Nanobody variants against a putative bacterial exonuclease

The target was a putative bacterial exonuclease: MTVITGHAVAIDFETANEARTSACSIGVAWIENGRVTATEEHLIRPRELRFNSFNSAIHGIRAEDVAGAPEFPEVWAALRERVQGRLILAHNAAFDLSVLRHTLTDYGLDWPACDYLCTVVLARRAWPTLTGHRLNHLADFLGIALDHHRAGSDAEACGRIALAATQEMGLRGFGEIEGTGISLGRIAPGGYSPCKGGKGRGKAPPRRPRVVA

The starting nanobody, numbered sequentially rather than by an antibody scheme: QVQLVESGGGLVQPGGSLRLSCVASGFTFSKDDYDIMGWFRQAPGKEREGLSRIEGGSSGSTSYSDSVKGRFTISRDNAKNTVYLQMNSLKPEDTAVYYCARGRSYSGGGYYDVYWGQGTQVTVSS

In silico complex, binder last:
Amino acid sequence: MTVITGHAVAIDFETANEARTSACSIGVAWIENGRVTATEEHLIRPRELRFNSFNSAIHGIRAEDVAGAPEFPEVWAALRERVQGRLILAHNAAFDLSVLRHTLTDYGLDWPACDYLCTVVLARRAWPTLTGHRLNHLADFLGIALDHHRAGSDAEACGRIALAATQEMGLRGFGEIEGTGISLGRIAPGGYSPCKGGKGRGKAPPRRPRVVA
Amino acid sequence: QVQLVESGGGLVQPGGSLRLSCVASGFTFSKDDYDIMGWFRQAPGKEREGLSRIEGGSSGSTSYSDSVKGRFTISRDNAKNTVYLQMNSLKPEDTAVYYCARGRSYSGGGYYDVYWGQGTQVTVSS
Repeated sequence: MTVITGHAVAIDFETANEARTSACSIGVAWIENGRVTATEEHLIRPRELRFNSFNSAIHGIRAEDVAGAPEFPEVWAALRERVQGRLILAHNAAFDLSVLRHTLTDYGLDWPACDYLCTVVLARRAWPTLTGHRLNHLADFLGIALDHHRAGSDAEACGRIALAATQEMGLRGFGEIEGTGISLGRIAPGGYSPCKGGKGRGKAPPRRPRVVA
Repeated sequence: QVQLVESGGGLVQPGGSLRLSCVASGFTFSKDDYDIMGWFRQAPGKEREGLSRIEGGSSGSTSYSDSVKGRFTISRDNAKNTVYLQMNSLKPEDTAVYYCARGRSYSGGGYYDVYWGQGTQVTVSS
């Protein structure tokens, strides 16, 4: 459910190939009381051990690295109760939520019931004049240490970016985000809806007064 | 269709320089912020290794692997829809087939619509 003071969980998936069921690691950063309090990284054995070279060259994970790792149901069992009901954060969240949905469905597991927020959407609202809002761009801009393409480091950076964006926007916590016009996404058993930037408080400037002839 | 064509490889002495080019067609790199292009190499008997990448659209952000940082520079020419790799201070261990690749990126390491060039040989030998 909606977090009032900055309780959330940031997630980041790395994938072995183009399939949305090919997660080979998940990073998780826990946010409590407006702070990142813990970070976890879990290797995942995909059902099919097929790694394309583009993916492996970027994140460094190969088939042999995960051959002995648990499959997603075991990894998820260690996370699901702590994730349930929390605001999920992800950078370009449509991707990570698609990986989550397809992987859970592939194993016949229920989806969690959570609101979620795309931190790209949030960051564009907080820093509209930046030329880019990719994870590494924002981390550099904010001075956040990043070992990019390590799922735990990427998840932590995502969480820190979300906290920084709420401060930049003058918000007391994540619970005020919808008041800005951003529509939180939703995932739940039987349903999924996207996170949207909306029109909100970012309306065009007031028109100049007309000169009466 | 997306097509990538590398050129500029060849034989060079240690300490020398080469500039590789990757001409792209089938998409406009400067217009899509989610496009990523990069340079990769594969030496005989080794796995393909990522060297450098550059973001599409208006960003142009670059990154480098530790093995080439400071020696190699990735750049782009939007008018020619071309990405370059300037390779300086070449060493015998840089000998490999060099590939250009294009993928569309999500945060967190998801890539799709990956296309590879045919490769160009670089040989560094005294």

All structures and binding changes here were computed predictions, not lab measurements.

The first mutant, G103F/G108K, replaced two CDR3 glycines. Gly103 grazed target Phe54, and Gly108 lay at the edge of target Asp12, Phe13, Glu14 and Asp154. Predicted engagement with the target faded, so the starting design remained the baseline. The mutant could not be placed with confidence. One or both larger side chains may have crowded the loop.

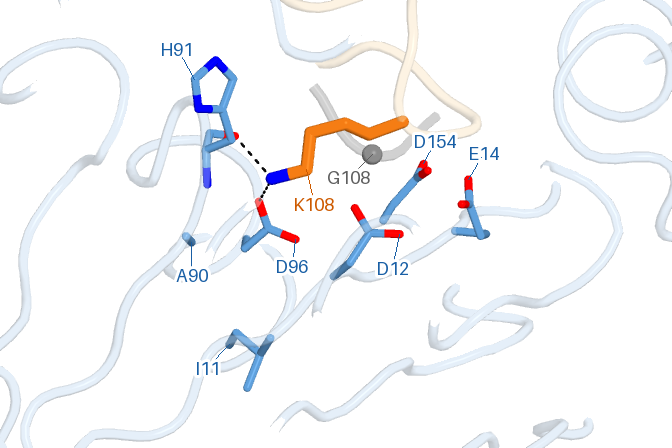
G108K near target Asp12, Glu14 and Asp154, with the old side chain in gray, the new one in orange and target residues in blue. The close-ups each come from a single predicted structure, whose polar contacts are dashed; the description keeps to bonds found in a majority of the models.

Y112N changed a CDR3 tyrosine that had no consistent contact with the target. The mutant behaved as an improved binder in the prediction and became the baseline. Asn112 only brushed target Glu18, Arg20 and Phe95, which hardly explains the gain. Removing the ring may have let the loop settle better.

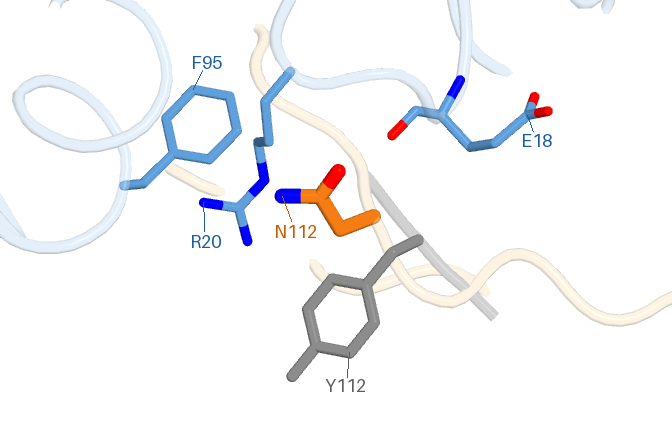
Y112N beside target Glu18, Arg20 and Phe95.

Y111F removed the hydroxyl from a CDR3 tyrosine resting against target Phe54, Asn55 and Ile58. The computed change in binding was a decrease, so Tyr111 stayed. No reliable pose emerged to show why, though the hydroxyl may suit the partly polar surroundings of target Asn55.

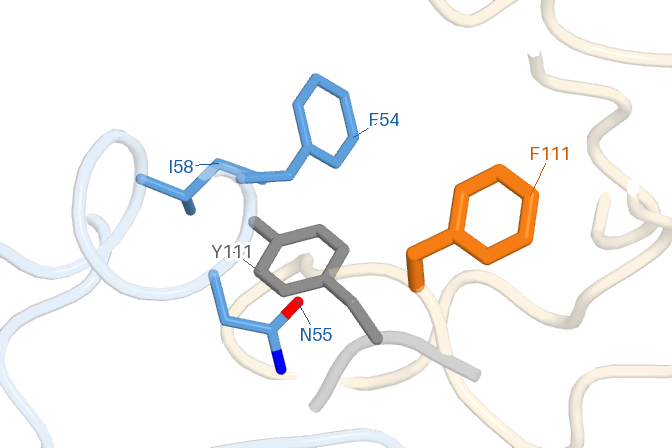
Y111F with target Phe54, Asn55 and Ile58.

R53N/G110T altered CDR2 Arg53, which lay against target Ile58, and CDR3 Gly110, which skimmed target Phe13, Thr15 and Phe95. Predicted affinity came out about even with the baseline, and neither replacement was kept. Asn53 still met Ile58, while Thr110 hydrogen-bonded to the Phe13 backbone and packed against Thr15 and Phe95. Binder Gly56 and Ser58 gained hydrogen bonds to target Arg134 and Thr131 respectively, but binder Tyr111 lost touch with target Asn55. Gains and losses may have cancelled.

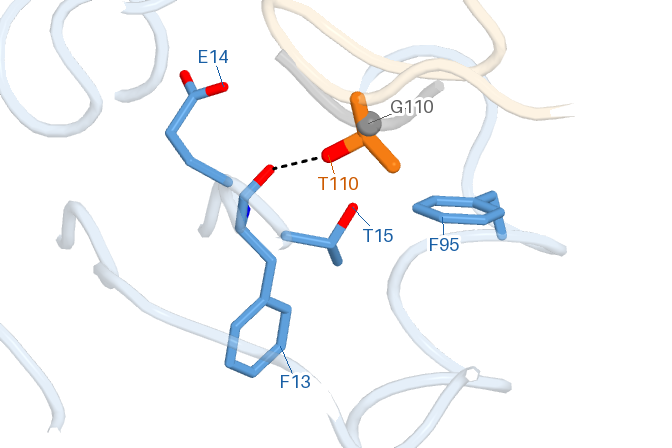
G110T among target Phe13, Thr15 and Phe95.

D33E/R53H lengthened CDR1 Asp33, whose backbone hydrogen-bonded to target Arg134, and replaced binder Arg53 at its contact with target Ile58. The predicted binding outlook was strongly positive, and both replacements entered the baseline. Glu33 kept the original bond, packed against target Gly132 and Arg134, and hydrogen-bonded to the backbone of target His133 and Arg134. His53 stayed against Ile58. Glutamate's extra reach is a plausible reason, although neither replacement was tested alone.

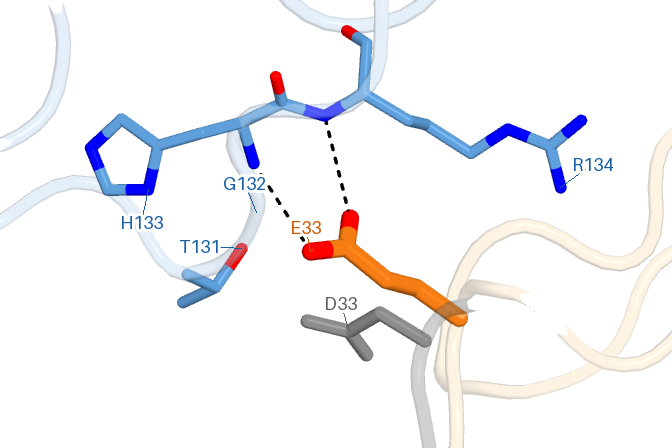
D33E alongside target Gly132, His133 and Arg134.

S105G removed the side chain of a CDR3 serine in glancing contact with target Arg134 and His149. Modelled engagement remained roughly steady, and the baseline kept Ser105. Gly105 still grazed Arg134, and the serine side chain had probably contributed little.

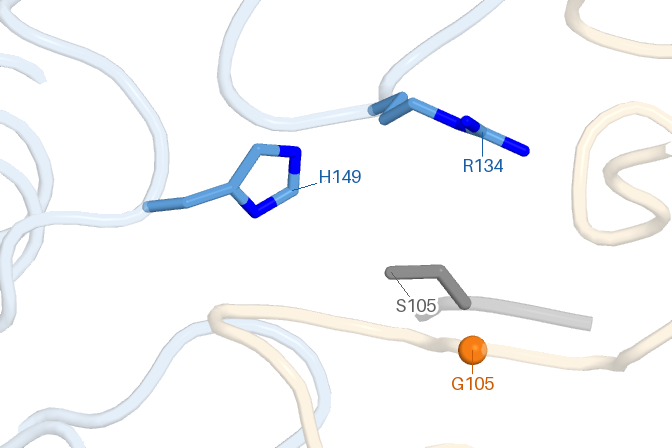
S105G near target Arg134 and His149.

I36W/G110Y put aromatic rings at CDR1 Ile36, which sat against target Phe54 and Ile58, and at CDR3 Gly110, which brushed target Thr15 and Phe95. The mutant was predicted to behave as a severely compromised binder and was dropped. It had no dependable pose. Crowding is a reasonable guess, since Ile36 was already packed and tyrosine is much larger than the threonine tolerated earlier at 110, but either replacement could have been responsible.

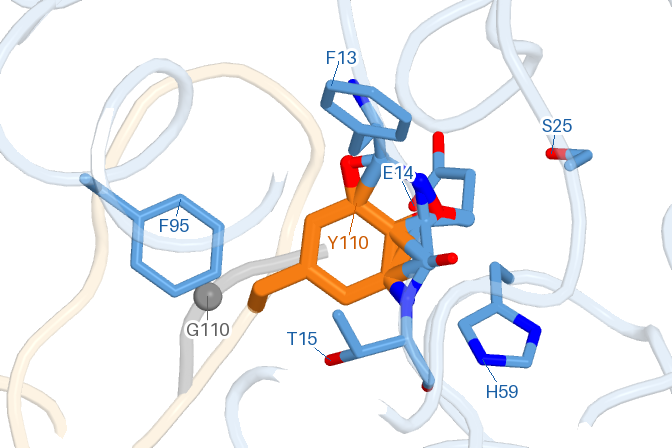
G110Y with target Phe13, Thr15, His59 and Phe95.

G109E added an acid at CDR3 Gly109, whose backbone hydrogen-bonded to target Phe13, Glu14 and Thr15. The predicted effect on binding was a decrease, so the glycine stayed. Glu109 pressed against target Asp12 and Glu14 without those bonds. A side chain here probably disturbed the backbone's close approach, and repulsion from Asp12 may have added to the cost.

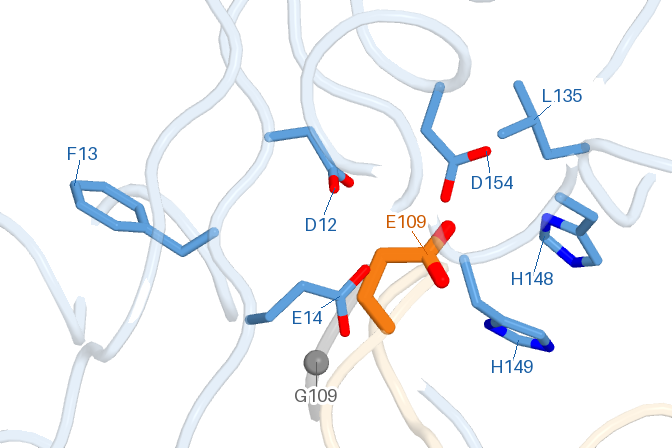
G109E near target Asp12, Phe13, Glu14 and Asp154.

Y34W enlarged a CDR1 aromatic residue that leaned on target Arg134. Its computed affinity came out ahead of the baseline, and Trp34 was carried forward. The indole kept Arg134 and also reached target Asn92, Val120 and His133. The broader ring likely covered this patch of mixed polar and nonpolar surface more fully.

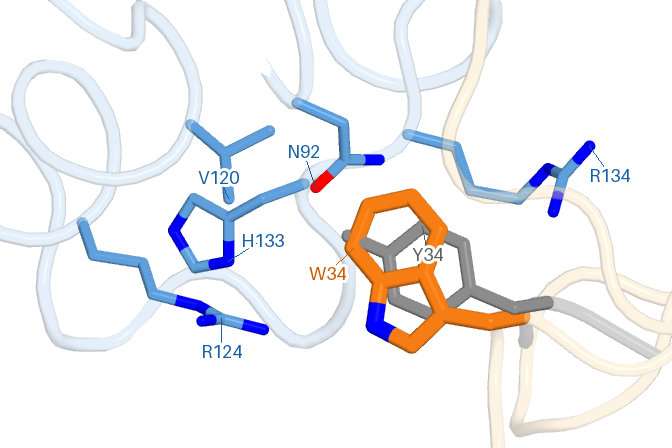
Y34W with target Asn92, Val120, His133 and Arg134.

H53V/S58V changed two CDR2 residues: His53, which contacted target Ile58, and Ser58, which hydrogen-bonded to target Thr131. The modelled binding outlook was negative, and the baseline stood. Val53 still packed against target Ile58, but Val58, having no hydroxyl, merely brushed Thr131. The lost bond may have mattered, though its effect cannot be separated from the change at 53.

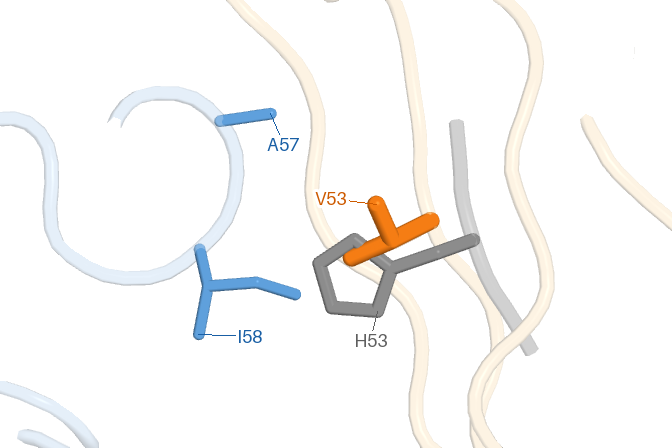
H53V beside target Ala57 and Ile58.

E55K reversed the charge of CDR2 Glu55, which formed a salt bridge with target Arg134 and a hydrogen bond with target Asn136. Predicted engagement faded sharply, so Glu55 was retained. Lys55 still lay against Arg134, likely turning attraction into repulsion. Binder Glu33 also lost its packing against Arg134 and a salt bridge it had been making with target Arg124, suggesting that the disruption spread to CDR1.

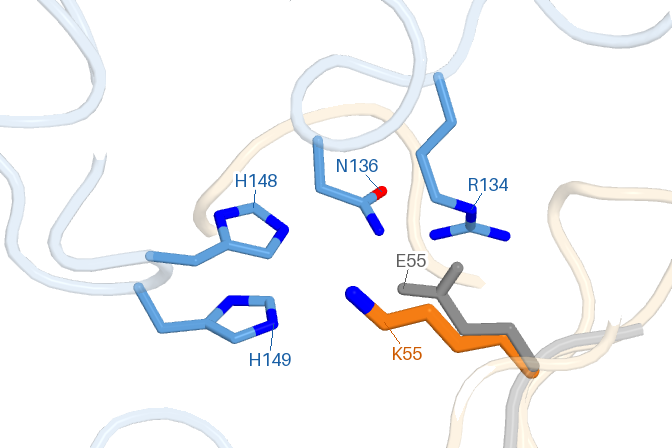
E55K near target Arg134 and Asn136.

A101V enlarged a CDR3 alanine seated against target Phe54. In the prediction it behaved as a much poorer binder and was set aside. Val101 still contacted Phe54, so the contacts alone do not explain the drop. The space may simply have been too tight for a branched side chain.

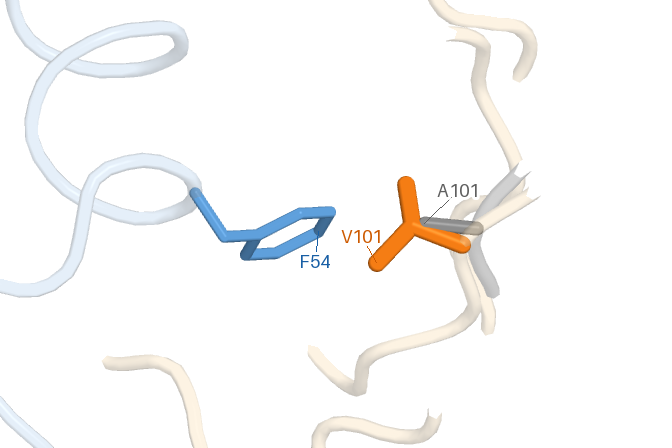
A101V next to target Phe54.

G103L/G109H replaced CDR3 Gly103, lightly touching target Phe54, and Gly109, whose backbone in this baseline hydrogen-bonded to target Thr15. The computed binding change was a large decrease, and both glycines stayed. Leu103 packed against Phe54, and His109 hydrogen-bonded to target Asp12 and Asp154, but the pose shifted. Although binder Ser107 picked up target Phe95, binder Trp34, Ile36 and Phe40 lost contact with target Asn92, Phe54 and Ala57 respectively. Making room for the new side chains apparently cost better packing elsewhere.

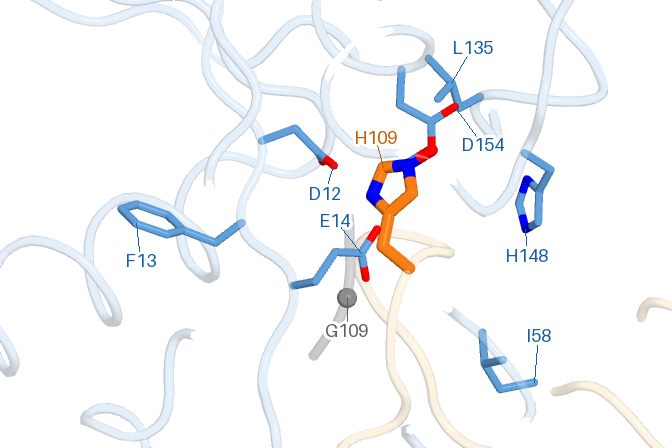
G109H among target Asp12, Glu14 and Asp154.

E33I put a hydrophobic residue in place of CDR1 Glu33, which bridged to target Arg124, lay along target Gly132 to Arg134 and hydrogen-bonded to the backbone there. Expected affinity came out far behind the baseline, which kept Glu33. Ile33 retained only the bond from its own backbone to Arg134. This single replacement suggested that the glutamate side chain was an important anchor.

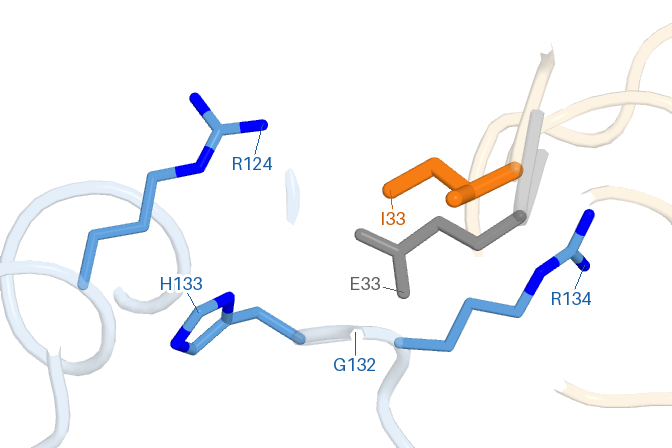
E33I with target Arg124, Gly132, His133 and Arg134.

G109F placed a ring at CDR3 Gly109, whose backbone bonded to target Thr15. The predicted outlook for binding was negative, leaving the baseline unchanged. Phe109 found no stable partner, and binder Trp34 lost contact with target Asn92. Together with the glutamate and histidine mutants, this pointed to a need for glycine's small size or flexibility.

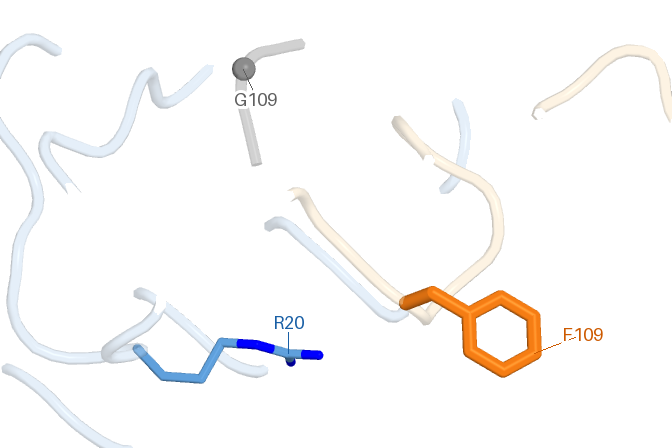
G109F and target Arg20, with the old binder laid onto the new pose.

S61N changed a CDR2 serine that just reached target Asn136. Predicted engagement held about steady, and the replacement was not adopted. Asn61 made the same marginal contact, as might be expected at the rim of an interface.

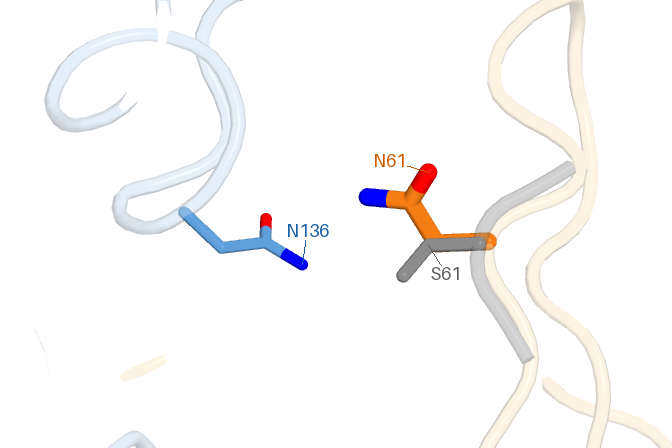
S61N beside target Asn136.

The best design overall carried D33E/Y34W/R53H/Y112N, had a confidently modelled interface and was predicted to bind far better than the start: QVQLVESGGGLVQPGGSLRLSCVASGFTFSKDEWDIMGWFRQAPGKEREGLSHIEGGSSGSTSYSDSVKGRFTISRDNAKNTVYLQMNSLKPEDTAVYYCARGRSYSGGGYNDVYWGQGTQVTVSS

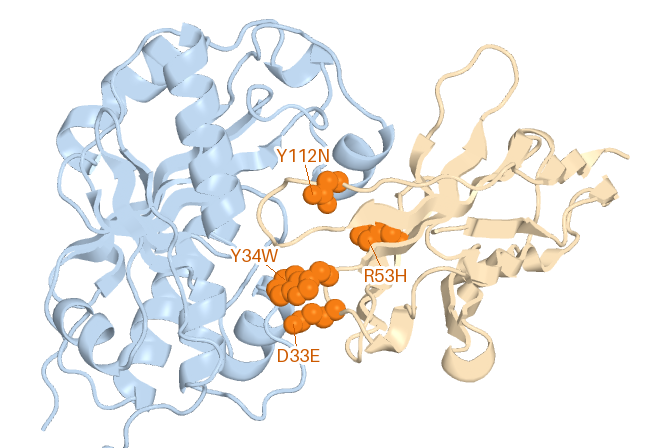
The whole final complex, with the target in pale blue, the binder in pale orange and side chains that differ from the start as orange spheres.

Taken together, the predictions favored acidic binder residues facing the target's arginines, with Glu33 reaching Arg124 and Glu55 pairing with Arg134. Next to them, a broad aromatic at binder position 34 covered target Asn92, Val120 and His133. The target's hydrophobic patch of Phe54, Ala57 and Ile58 was met by binder Ile36, Phe40, His53, Ala101, Tyr111 and Val114, with alanine preferred to valine at 101 and tyrosine to phenylalanine at 111. In CDR3, Tyr106 and Ser107 held target Asn92 and His91, and the predictions favored glycine at 109 and asparagine over tyrosine at 112. Binder positions 61 and 105 tolerated the modest replacements tried.

The predictions argued against a positive charge at binder position 55, a hydrophobic side chain at 33 and added bulk at 101 or 109. Large residues at 36, 103, 108 and 110, and valines at 53 and 58, also fared poorly, but each was tested only as part of a pair.